Tuning a minibinder against an AbiV family protein

The surface this binder covers is made of helices and the loops beside them, where acidic side chains lie among exposed backbone groups, tyrosines and small hydrophobic patches. It belongs to an AbiV family abortive infection protein from Bacilli. All structures and binding outcomes here are computed, and none comes from an experiment.

Target sequence: MSTDNRTHFNIADTINFNSAIDHIVELLNNSFVLLQNNSYGSSAFFAITALEETAKTHFSMYMAHDLSMKKNKDILMNHAKKHSLAISPVFKIGDRLSNALGIEKVDELVLRVNQKNGLMDLRNNAIYWYTDTDGTHFPKDYFDKNMAIELLLFSIESFDDSLVGYTDYSITASHMTDDLFKLAEQQYAKK

Starting binder, 64 residues: MPRFPDGESLTVIIYGRRYTVYRKGNEIAYVSPDISPDEFYELVDTLSPKERERIERKIAKFLA

Predicted structure:
């Protein structure tokens, strides 16, 4: 009964937390690799997925460990509906992101993430073609280099602000994502 | 002129407030908006152990 806060991350949860760090860093790195290959839709898809996994990991750190498996699924459904709200305060704290993209672009991204479906339409359009009354649409029709960079930098900053520092392992990982940030930022055409 | 000062800084959120930390060498030189480095460390010391360690690790990285 009185143990909900006592099941937060500790040594055993640290192993799972550090595995989640590896998972997210892999997604961010894959986003950058696809950016370098001019695959801007695919790059954006992995960046958005990393953002979602960051929010999920951060939320999961505060879940009571004595909840049933069925309760965990229900909480994940609620978490998905509140992802944008849980993430958005974090994104406004770093000078690095605002210096790279400009304050107006950062505010635009935060607003978009906080909308009802967040980035789900963008995520789907990043990897699927579809046909409607206006024609057939492919990811390359919607995504350019700047857009892929914006989403990658936003997702790196969310990871850094939300997860880095809870373990020494995450600090080590952050050196790699800092390098990704610098490399992607150098390619961004501000405007 | 709403740009931050030149050079490296670290921004953290503590109790819902933004603090921007500036370094000189391996020490915190000042903290925006209006607290001393000693007051900032005292503020960090009031955090839960989990959050305190997170901020301390980020500071250690920043000062390295």
């Amino acid at each position: 009964m009185s143990t909900d806060n006592r099941t937060h991350f500790n040594i055993a949860d640290t192993i799972n937390f550090n595995s989640a760090i590896d998972h997210i860093v892999e997604l961010l790195n894959n986003s950058f690799v696809l950016l370098q290959n001019n695959s801007y839709g695919s790059s954006a898809f992995f960046a958005i997925t990393a953002l979602e996994e960051t929010a999920k990991t951060h939320f999961s750190m505060y879940m009571a460990h004595d909840l049933s498996m069925k309760k965990n699924k229900d909480i994940l459904m609620n978490h998905a509906k509140k992802h944008s709200l849980a993430i958005s305060p974090v994104f406004k704290i770093g000078d690095r992101l605002s210096n790279a993209l400009g304050i107006e672009k950062v505010d635009e991204l935060v607003l978009r993430v906080n909308q009802k479906n967040g980035l789900m339409d963008l995520r789907n359009n990043a990897i699927y073609w579809y046909t409607d009354t206006d024609g057939t649409h492919f990811p390359k029709d919607y995504f350019d280099k700047n857009m892929a960079i914006e989403l990658l930098l936003f997702s790196i900053e969310s990871f850094d602000d939300s997860l880095v520092g809870y373990t020494d392992y995450s600090i080590t990982a952050s050196h790699m994502t800092d390098d990704l940030f610098k490399l992607a930022e150098q390619q961004y055409a501000k405007k | 002129m709403p740009r931050f000062p030149d050079g490296e800084s670290l921004t953290v959120i503590i109790y819902g407030r933004r603090y921007t930390v500036y370094r000189k060498g391996n020490e915190i030189a000042y903290v925006s908006p209006d607290i001393s480095p000693d007051e900032f460390y005292e503020l960090v010391d009031t955090l839960s152990p989990k959050e305190r360690e997170r901020i301390e690790r980020k500071i250690a990285k920043f000062l390295a």

The binder's second helix makes most of the starting contacts. Its Lys50 and Glu51 meet target Tyr62 and Tyr166, while Arg54, Arg57 and Lys58 follow the target from Asp160 to Asp168, and Lys61 reaches target Asp178. On the binder's strands, Thr11, Ile13 and Arg18 rest against target Ile93, and Ser9 hydrogen-bonds to target Asp95. Every mutation is in the binder, and each variant is compared with its parent, the best design so far.

What happens with tyrosine in place of Phe4, threonine in place of Ile13 and arginine in place of Lys58?

Prediction: The variant is superior by the score and becomes the parent. Arg58 keeps lysine's salt bridge and backbone hydrogen bond to target Asp160, and both it and Arg54 gain bonds to the backbone of target Val164. Thr13 gives up the packing against target Ile93, and loop position 4 makes no lasting contact. Arginine's extra hydrogen-bond donors may explain the gain, though no mutation is isolated.

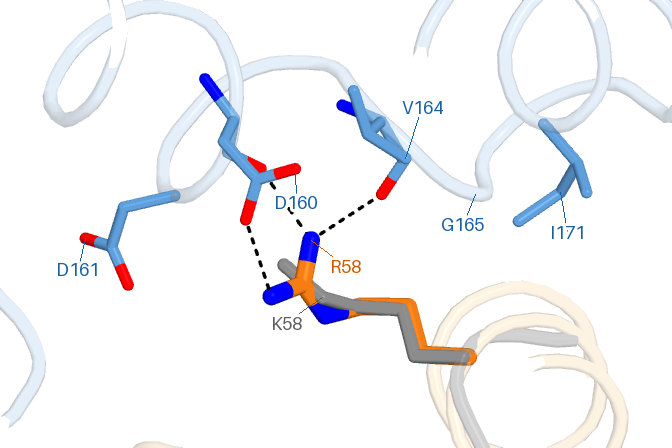
Arginine in place of Lys58 near target Asp160 and Val164, with the old side chain gray, the new one orange and target residues blue. Each close-up shows one of several predicted models, with close polar atoms joined by dashes; the discussion ignores those that don't recur across predictions.

How does the binder fare with glutamine in place of Arg57 and tyrosine in place of Arg58?

Prediction: The pair is predicted to weaken binding greatly, and the binder cannot be placed reliably. In the parent, these arginines pair with target Asp168 and Asp160, respectively. Neutral replacements probably suit this acidic stretch poorly.

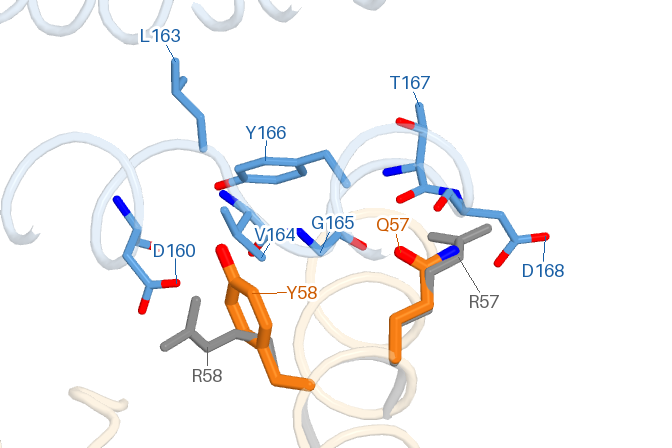
Glutamine in place of Arg57 and tyrosine in place of Arg58, overlaid on the parent's pose near target Asp160 and Asp168.

What about glutamate in place of Lys50, glutamine in place of Arg54 and lysine in place of Arg58?

Prediction: These are expected to reduce affinity sharply, leaving no dependable model of the complex. The parent's Arg54 bonds to the backbone of target Asp161 and Val164. Glutamine may fall short of those groups, and the helix also loses positive charge.

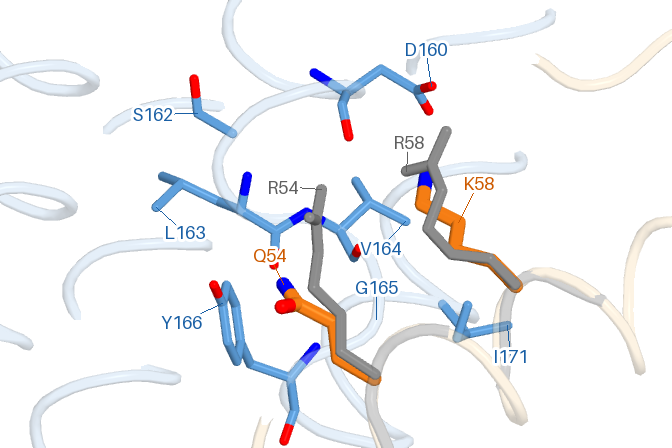
Glutamine in place of Arg54 and lysine in place of Arg58, overlaid on the parent's pose near target Asp160 and Val164.

What follows from alanine in place of Glu51 and histidine in place of Arg57?

Prediction: The variant is far inferior by the score, and its placement is uncertain. Alanine cannot reproduce Glu51's hydrogen bonds to target Tyr62 and Tyr166. Histidine, shorter than arginine and mostly neutral, seems a poor partner for target Asp168.

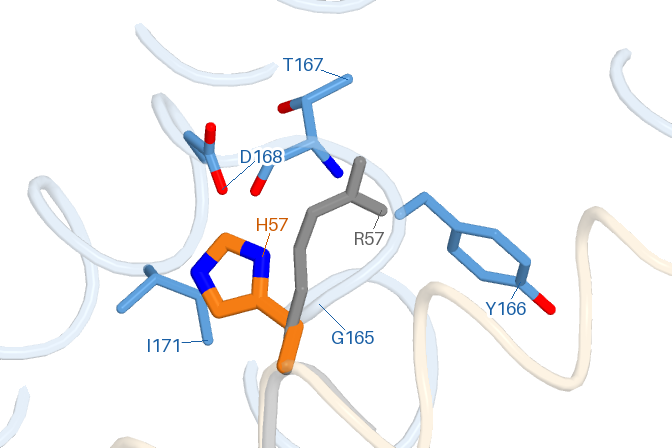
Histidine in place of Arg57, overlaid on the parent's pose near target Tyr166 and Asp168.

What is the effect of isoleucine in place of Arg18, arginine in place of Glu51 and lysine in place of Arg58?

Prediction: Together they are predicted to impair binding severely. Position 18 trades a salt bridge with target Asp95 for packing against Lys92. Arg51 leans on target Tyr62 without glutamate's hydrogen bonds, and Lys58 lacks the bond to target Val164. These polar losses plausibly add up.

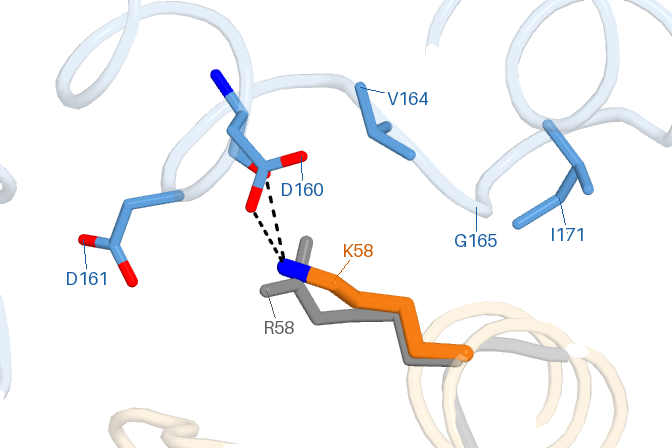
Lysine in place of Arg58 beside target Asp160 and Val164.

How do tyrosine in place of Thr13 and tryptophan in place of Arg57 compare with the parent?

Prediction: They are predicted to diminish binding greatly, and no trustworthy arrangement emerges. Thr13 only grazes target Lys92, whereas Arg57 bonds to the backbone of target Gly165 and Tyr166 and pairs with Asp168. Tryptophan is unlikely to replace that network, though either ring could cause crowding.

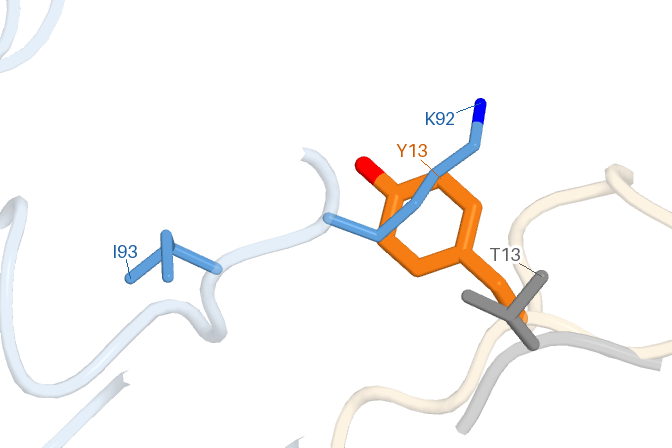
Tyrosine in place of Thr13, overlaid on the parent's pose near target Lys92 and Ile93.

What comes of glutamine in place of Glu53, phenylalanine in place of Arg54 and glycine in place of Arg58?

Prediction: This variant is far inferior by the score, with no clear docking position. Glu53 merely brushes target Gly165, so losing the arginines' bonds to the target backbone probably matters more. Glycine may also loosen the helix.

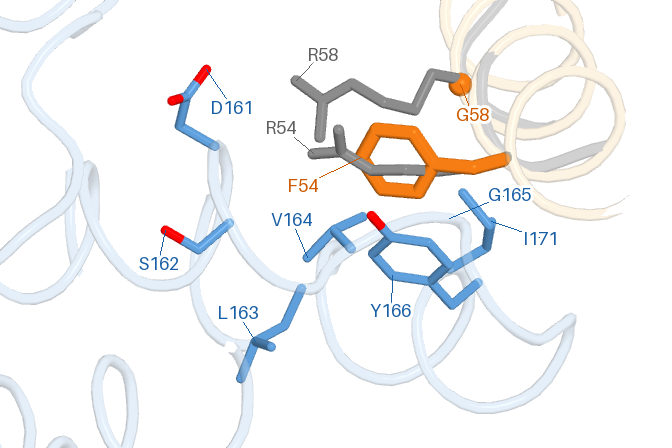
Phenylalanine in place of Arg54 and glycine in place of Arg58, overlaid on the parent's pose near target Asp161 and Val164.

What about aspartate in place of Tyr30, isoleucine in place of Ser48 and methionine in place of Lys50?

Prediction: The set is predicted to strengthen binding and is carried forward. In the parent, Lys50 lies against target Tyr166 alone, while Met50 also reaches Tyr62. A flexible, nonpolar chain plausibly suits these rings. Strand position 30 and loop position 48 make no persistent contact before or after, but could contribute indirectly.

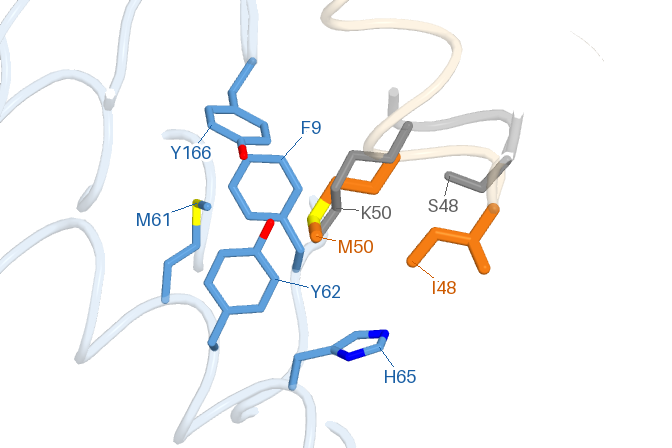
Methionine in place of Lys50 and isoleucine in place of Ser48, with target Tyr62, His65 and Tyr166.

What happens with valine in place of both Met50 and Glu51, and phenylalanine in place of Arg54?

Prediction: The mutations are expected to reduce affinity greatly, and the binding geometry is unresolved. All three parent residues touch target Tyr166. The new side chains cannot hydrogen-bond, and adjacent valines may destabilize the helix.

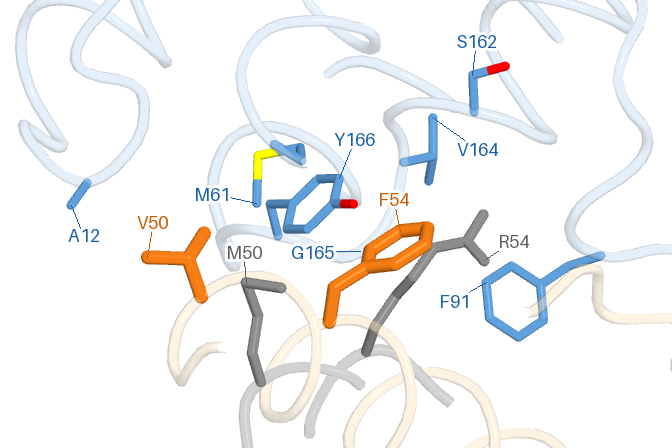
Valine in place of Met50 and phenylalanine in place of Arg54, with target Met61 and Tyr166.

How does the binder respond to serine in place of Glu51, lysine in place of Arg58 and arginine in place of Lys61?

Prediction: It is far inferior by the score and lacks a convincing placement. Serine may be too short to reach the target tyrosines. The other swaps preserve charge but alter shape, which could disturb contacts such as Lys61's with target Ser174 and Asp178.

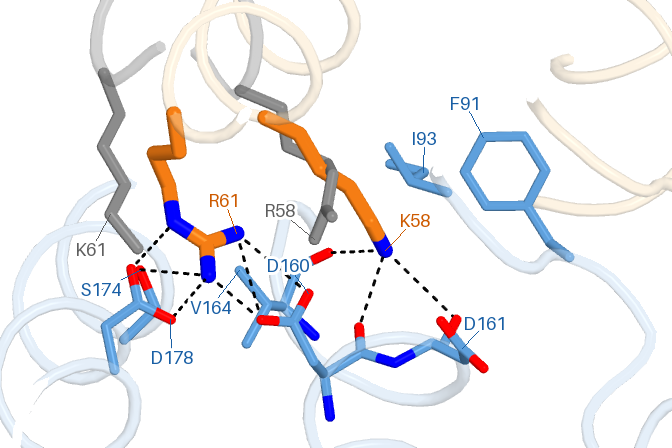
Lysine in place of Arg58 and arginine in place of Lys61, with target Asp160, Ser174 and Asp178.

What do glycine in place of Asp6 and leucine in place of Glu51 do?

Prediction: They are predicted to impair binding severely, with no reliable complex. Asp6, in a loop, has no stable target contact in this parent, so suspicion falls on position 51. Leucine offers similar bulk to glutamate but cannot hydrogen-bond to target Tyr62 and Tyr166.

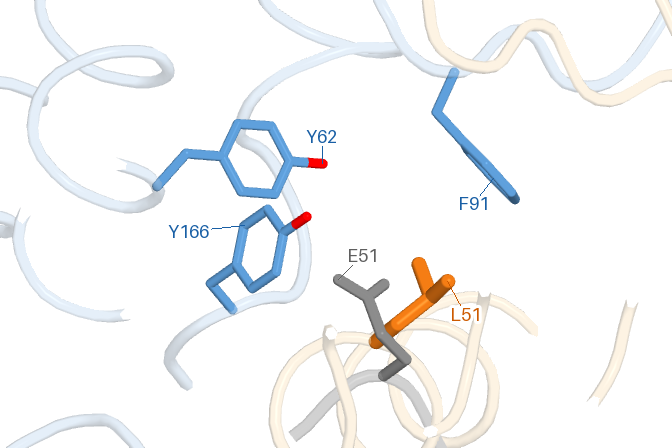
Leucine in place of Glu51, with target Tyr62, Phe91 and Tyr166.

What follows from glycine in place of Arg18 and methionine in place of Ile35?

Prediction: The pair is expected to enhance affinity, and this variant becomes the parent. Position 18 loses the hydrogen bond it makes in the previous parent to the backbone of target Ile93, and loop position 35 remains without a steady contact. The binder shifts, so that Thr13 bonds to target Asp161 through both backbone and side chain, and Arg54 bonds to target Tyr166. Arg54 and Arg58 release their bonds to target Val164. Removing a long side chain may permit this new seating, though Met35 could share the credit.

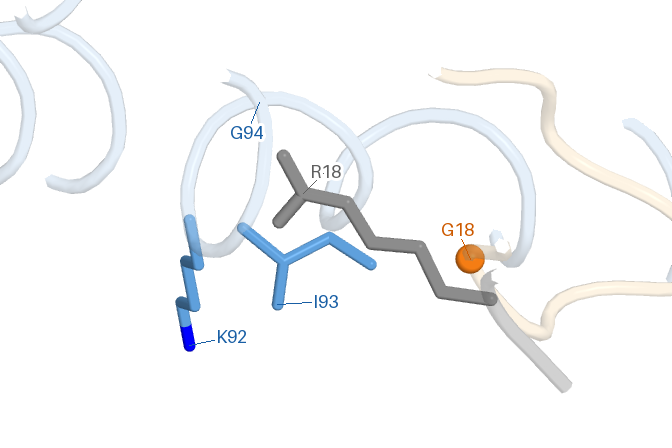
Glycine in place of Arg18 beside target Lys92, Ile93 and Gly94.

What results from histidine in place of Thr11, glutamine in place of Met50 and tyrosine in place of Arg58?

Prediction: These are predicted to weaken binding greatly, leaving the binder's position in doubt. In the parent, Thr11 fits against target Ile93 and Gly94, and Met50 against target Met61 and Tyr166. Both patches may suffer, and tyrosine cannot keep the salt bridge to target Asp160.

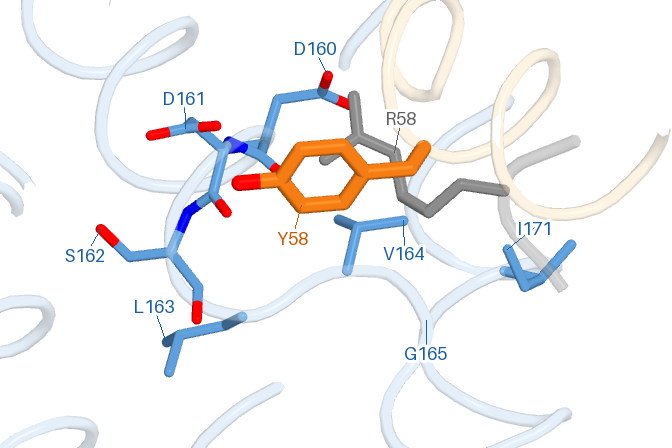
Tyrosine in place of Arg58, overlaid on the parent's pose near target Asp160 and Val164.

How about methionine in place of Pro2, tyrosine in place of Ile48 and serine in place of Met50?

Prediction: By the score, the variant is far inferior. None of the new residues holds a target contact, and the packing of position 50 against target Met61 and Tyr166 disappears. The binder shifts, and Ser9 and Thr11 lose their contacts. New ones from Tyr15 and Arg54 apparently fail to compensate.

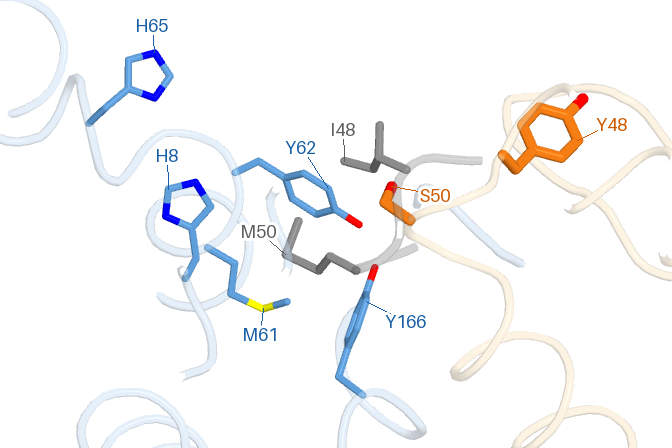
Serine in place of Met50 and tyrosine in place of Ile48, with target Met61, His65 and Tyr166.

What is the effect of leucine in place of Thr11 and isoleucine in place of Val12?

Prediction: The pair is predicted to diminish binding. Leu11 only skims target Ile93 and Gly94, where threonine packs, and position 12 loses its faint contact with target Asp161. The binder moves, bringing Ile48 against target His65. The larger side chains may keep the first strand from seating closely.

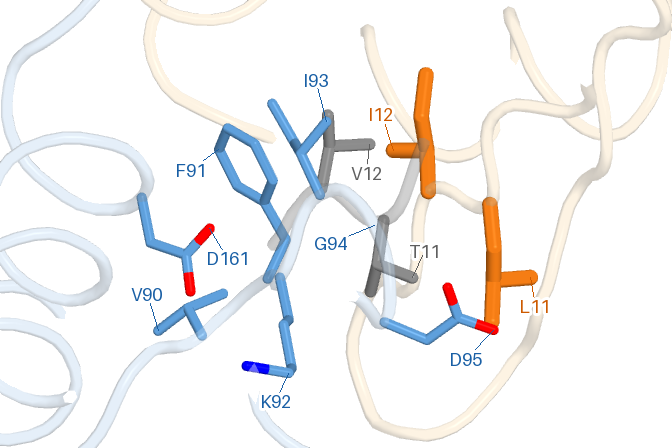
Leucine in place of Thr11 and isoleucine in place of Val12, with target Ile93, Gly94 and Asp161.

What happens with arginine in place of Glu53 and tyrosine in place of Arg54?

Prediction: They are expected to reduce affinity sharply. Position 53 still only brushes target Gly165, and Tyr54 keeps the bond to the backbone of target Asp161 but loses the one to Tyr166. As the binder shifts, Thr13 loses its bonds to target Asp161 and Glu51 its packing against target Tyr166. An arginine next door apparently cannot stand in for Arg54.

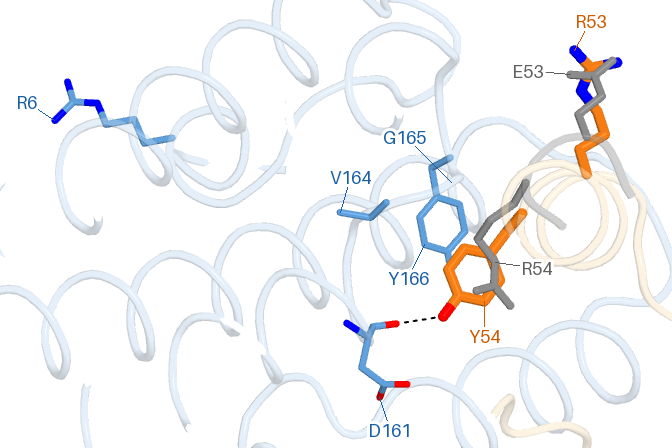
Arginine in place of Glu53 and tyrosine in place of Arg54, with target Asp161, Gly165 and Tyr166.

What comes of tyrosine in place of Thr13, leucine in place of Gly16 and threonine in place of Arg58?

Prediction: The combination is predicted to impair binding greatly. Positions 13 and 58 surrender their bonds to target Asp161 and Asp160, and both settle against Ile93 as the binder moves. Ser9 and Thr11 lose their contacts, while loop position 16 stays unengaged. The new packing seems a poor exchange for the polar anchors.

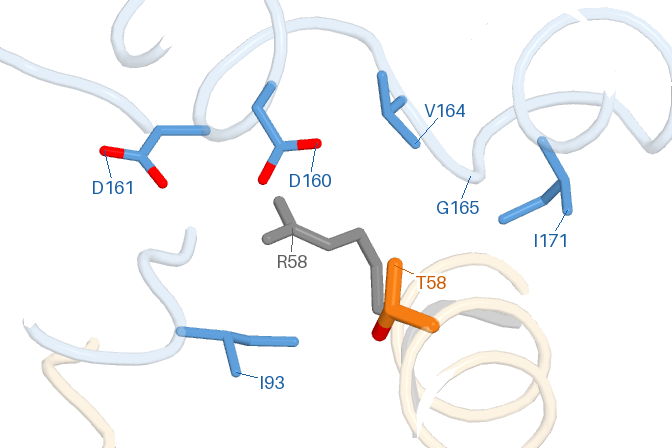
Threonine in place of Arg58, with target Ile93, Asp160 and Val164.

How does the binder fare with tryptophan in place of Arg54 and leucine in place of Arg57?

Prediction: It is far inferior by the score and cannot be docked with confidence. The parent's arginines both pack along the target loop around Gly165 and donate hydrogen bonds. Hydrophobic bulk probably replaces only part of that role.

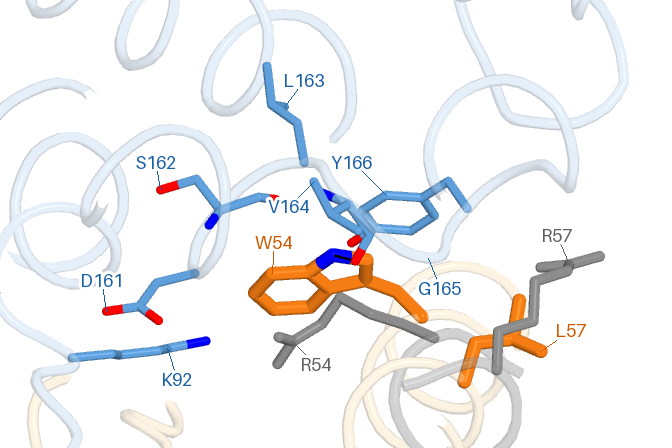
Tryptophan in place of Arg54 and leucine in place of Arg57, with target Asp161, Gly165 and Tyr166.

The best design overall is the variant that introduces Gly18 and Met35, inheriting Tyr4, Thr13, Asp30, Ile48, Met50 and Arg58. It is far superior to the start by the score, and its interface is modelled with confidence.

Final sequence: MPRYPDGESLTVTIYGRGYTVYRKGNEIADVSPDMSPDEFYELVDTLIPMERERIERRIAKFLA

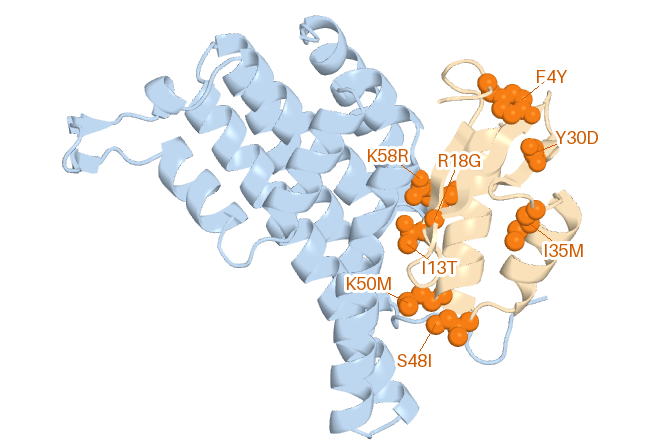
The whole final complex, with the target pale blue, the binder pale orange and side chains that differ from the start as orange spheres.

Against this target, the predictions favor a helix bearing long, positive hydrogen-bond donors. Binder Arg54, Arg57 and Arg58 engage exposed target backbone, and Arg57, Arg58 and Lys61 pair with target Asp168, Asp160 and Asp178, respectively. By the target tyrosines, they favor an acceptor such as Glu51 next to a flexible, nonpolar chain such as Met50.

On the binder's strands, small residues are favored: Ser9 for target Asp95, Thr11 for target Ile93 and Gly94, Thr13 for target Asp161, and glycine at position 18. Binder Asp6 adds a bond to target Asn99 in the final model.

The predictions argue against neutral or aromatic replacements for the interface arginines, removing Glu51, shortening Met50 or enlarging the first strand's side chains. Since every variant combines mutations, these preferences are inferences from recurring patterns.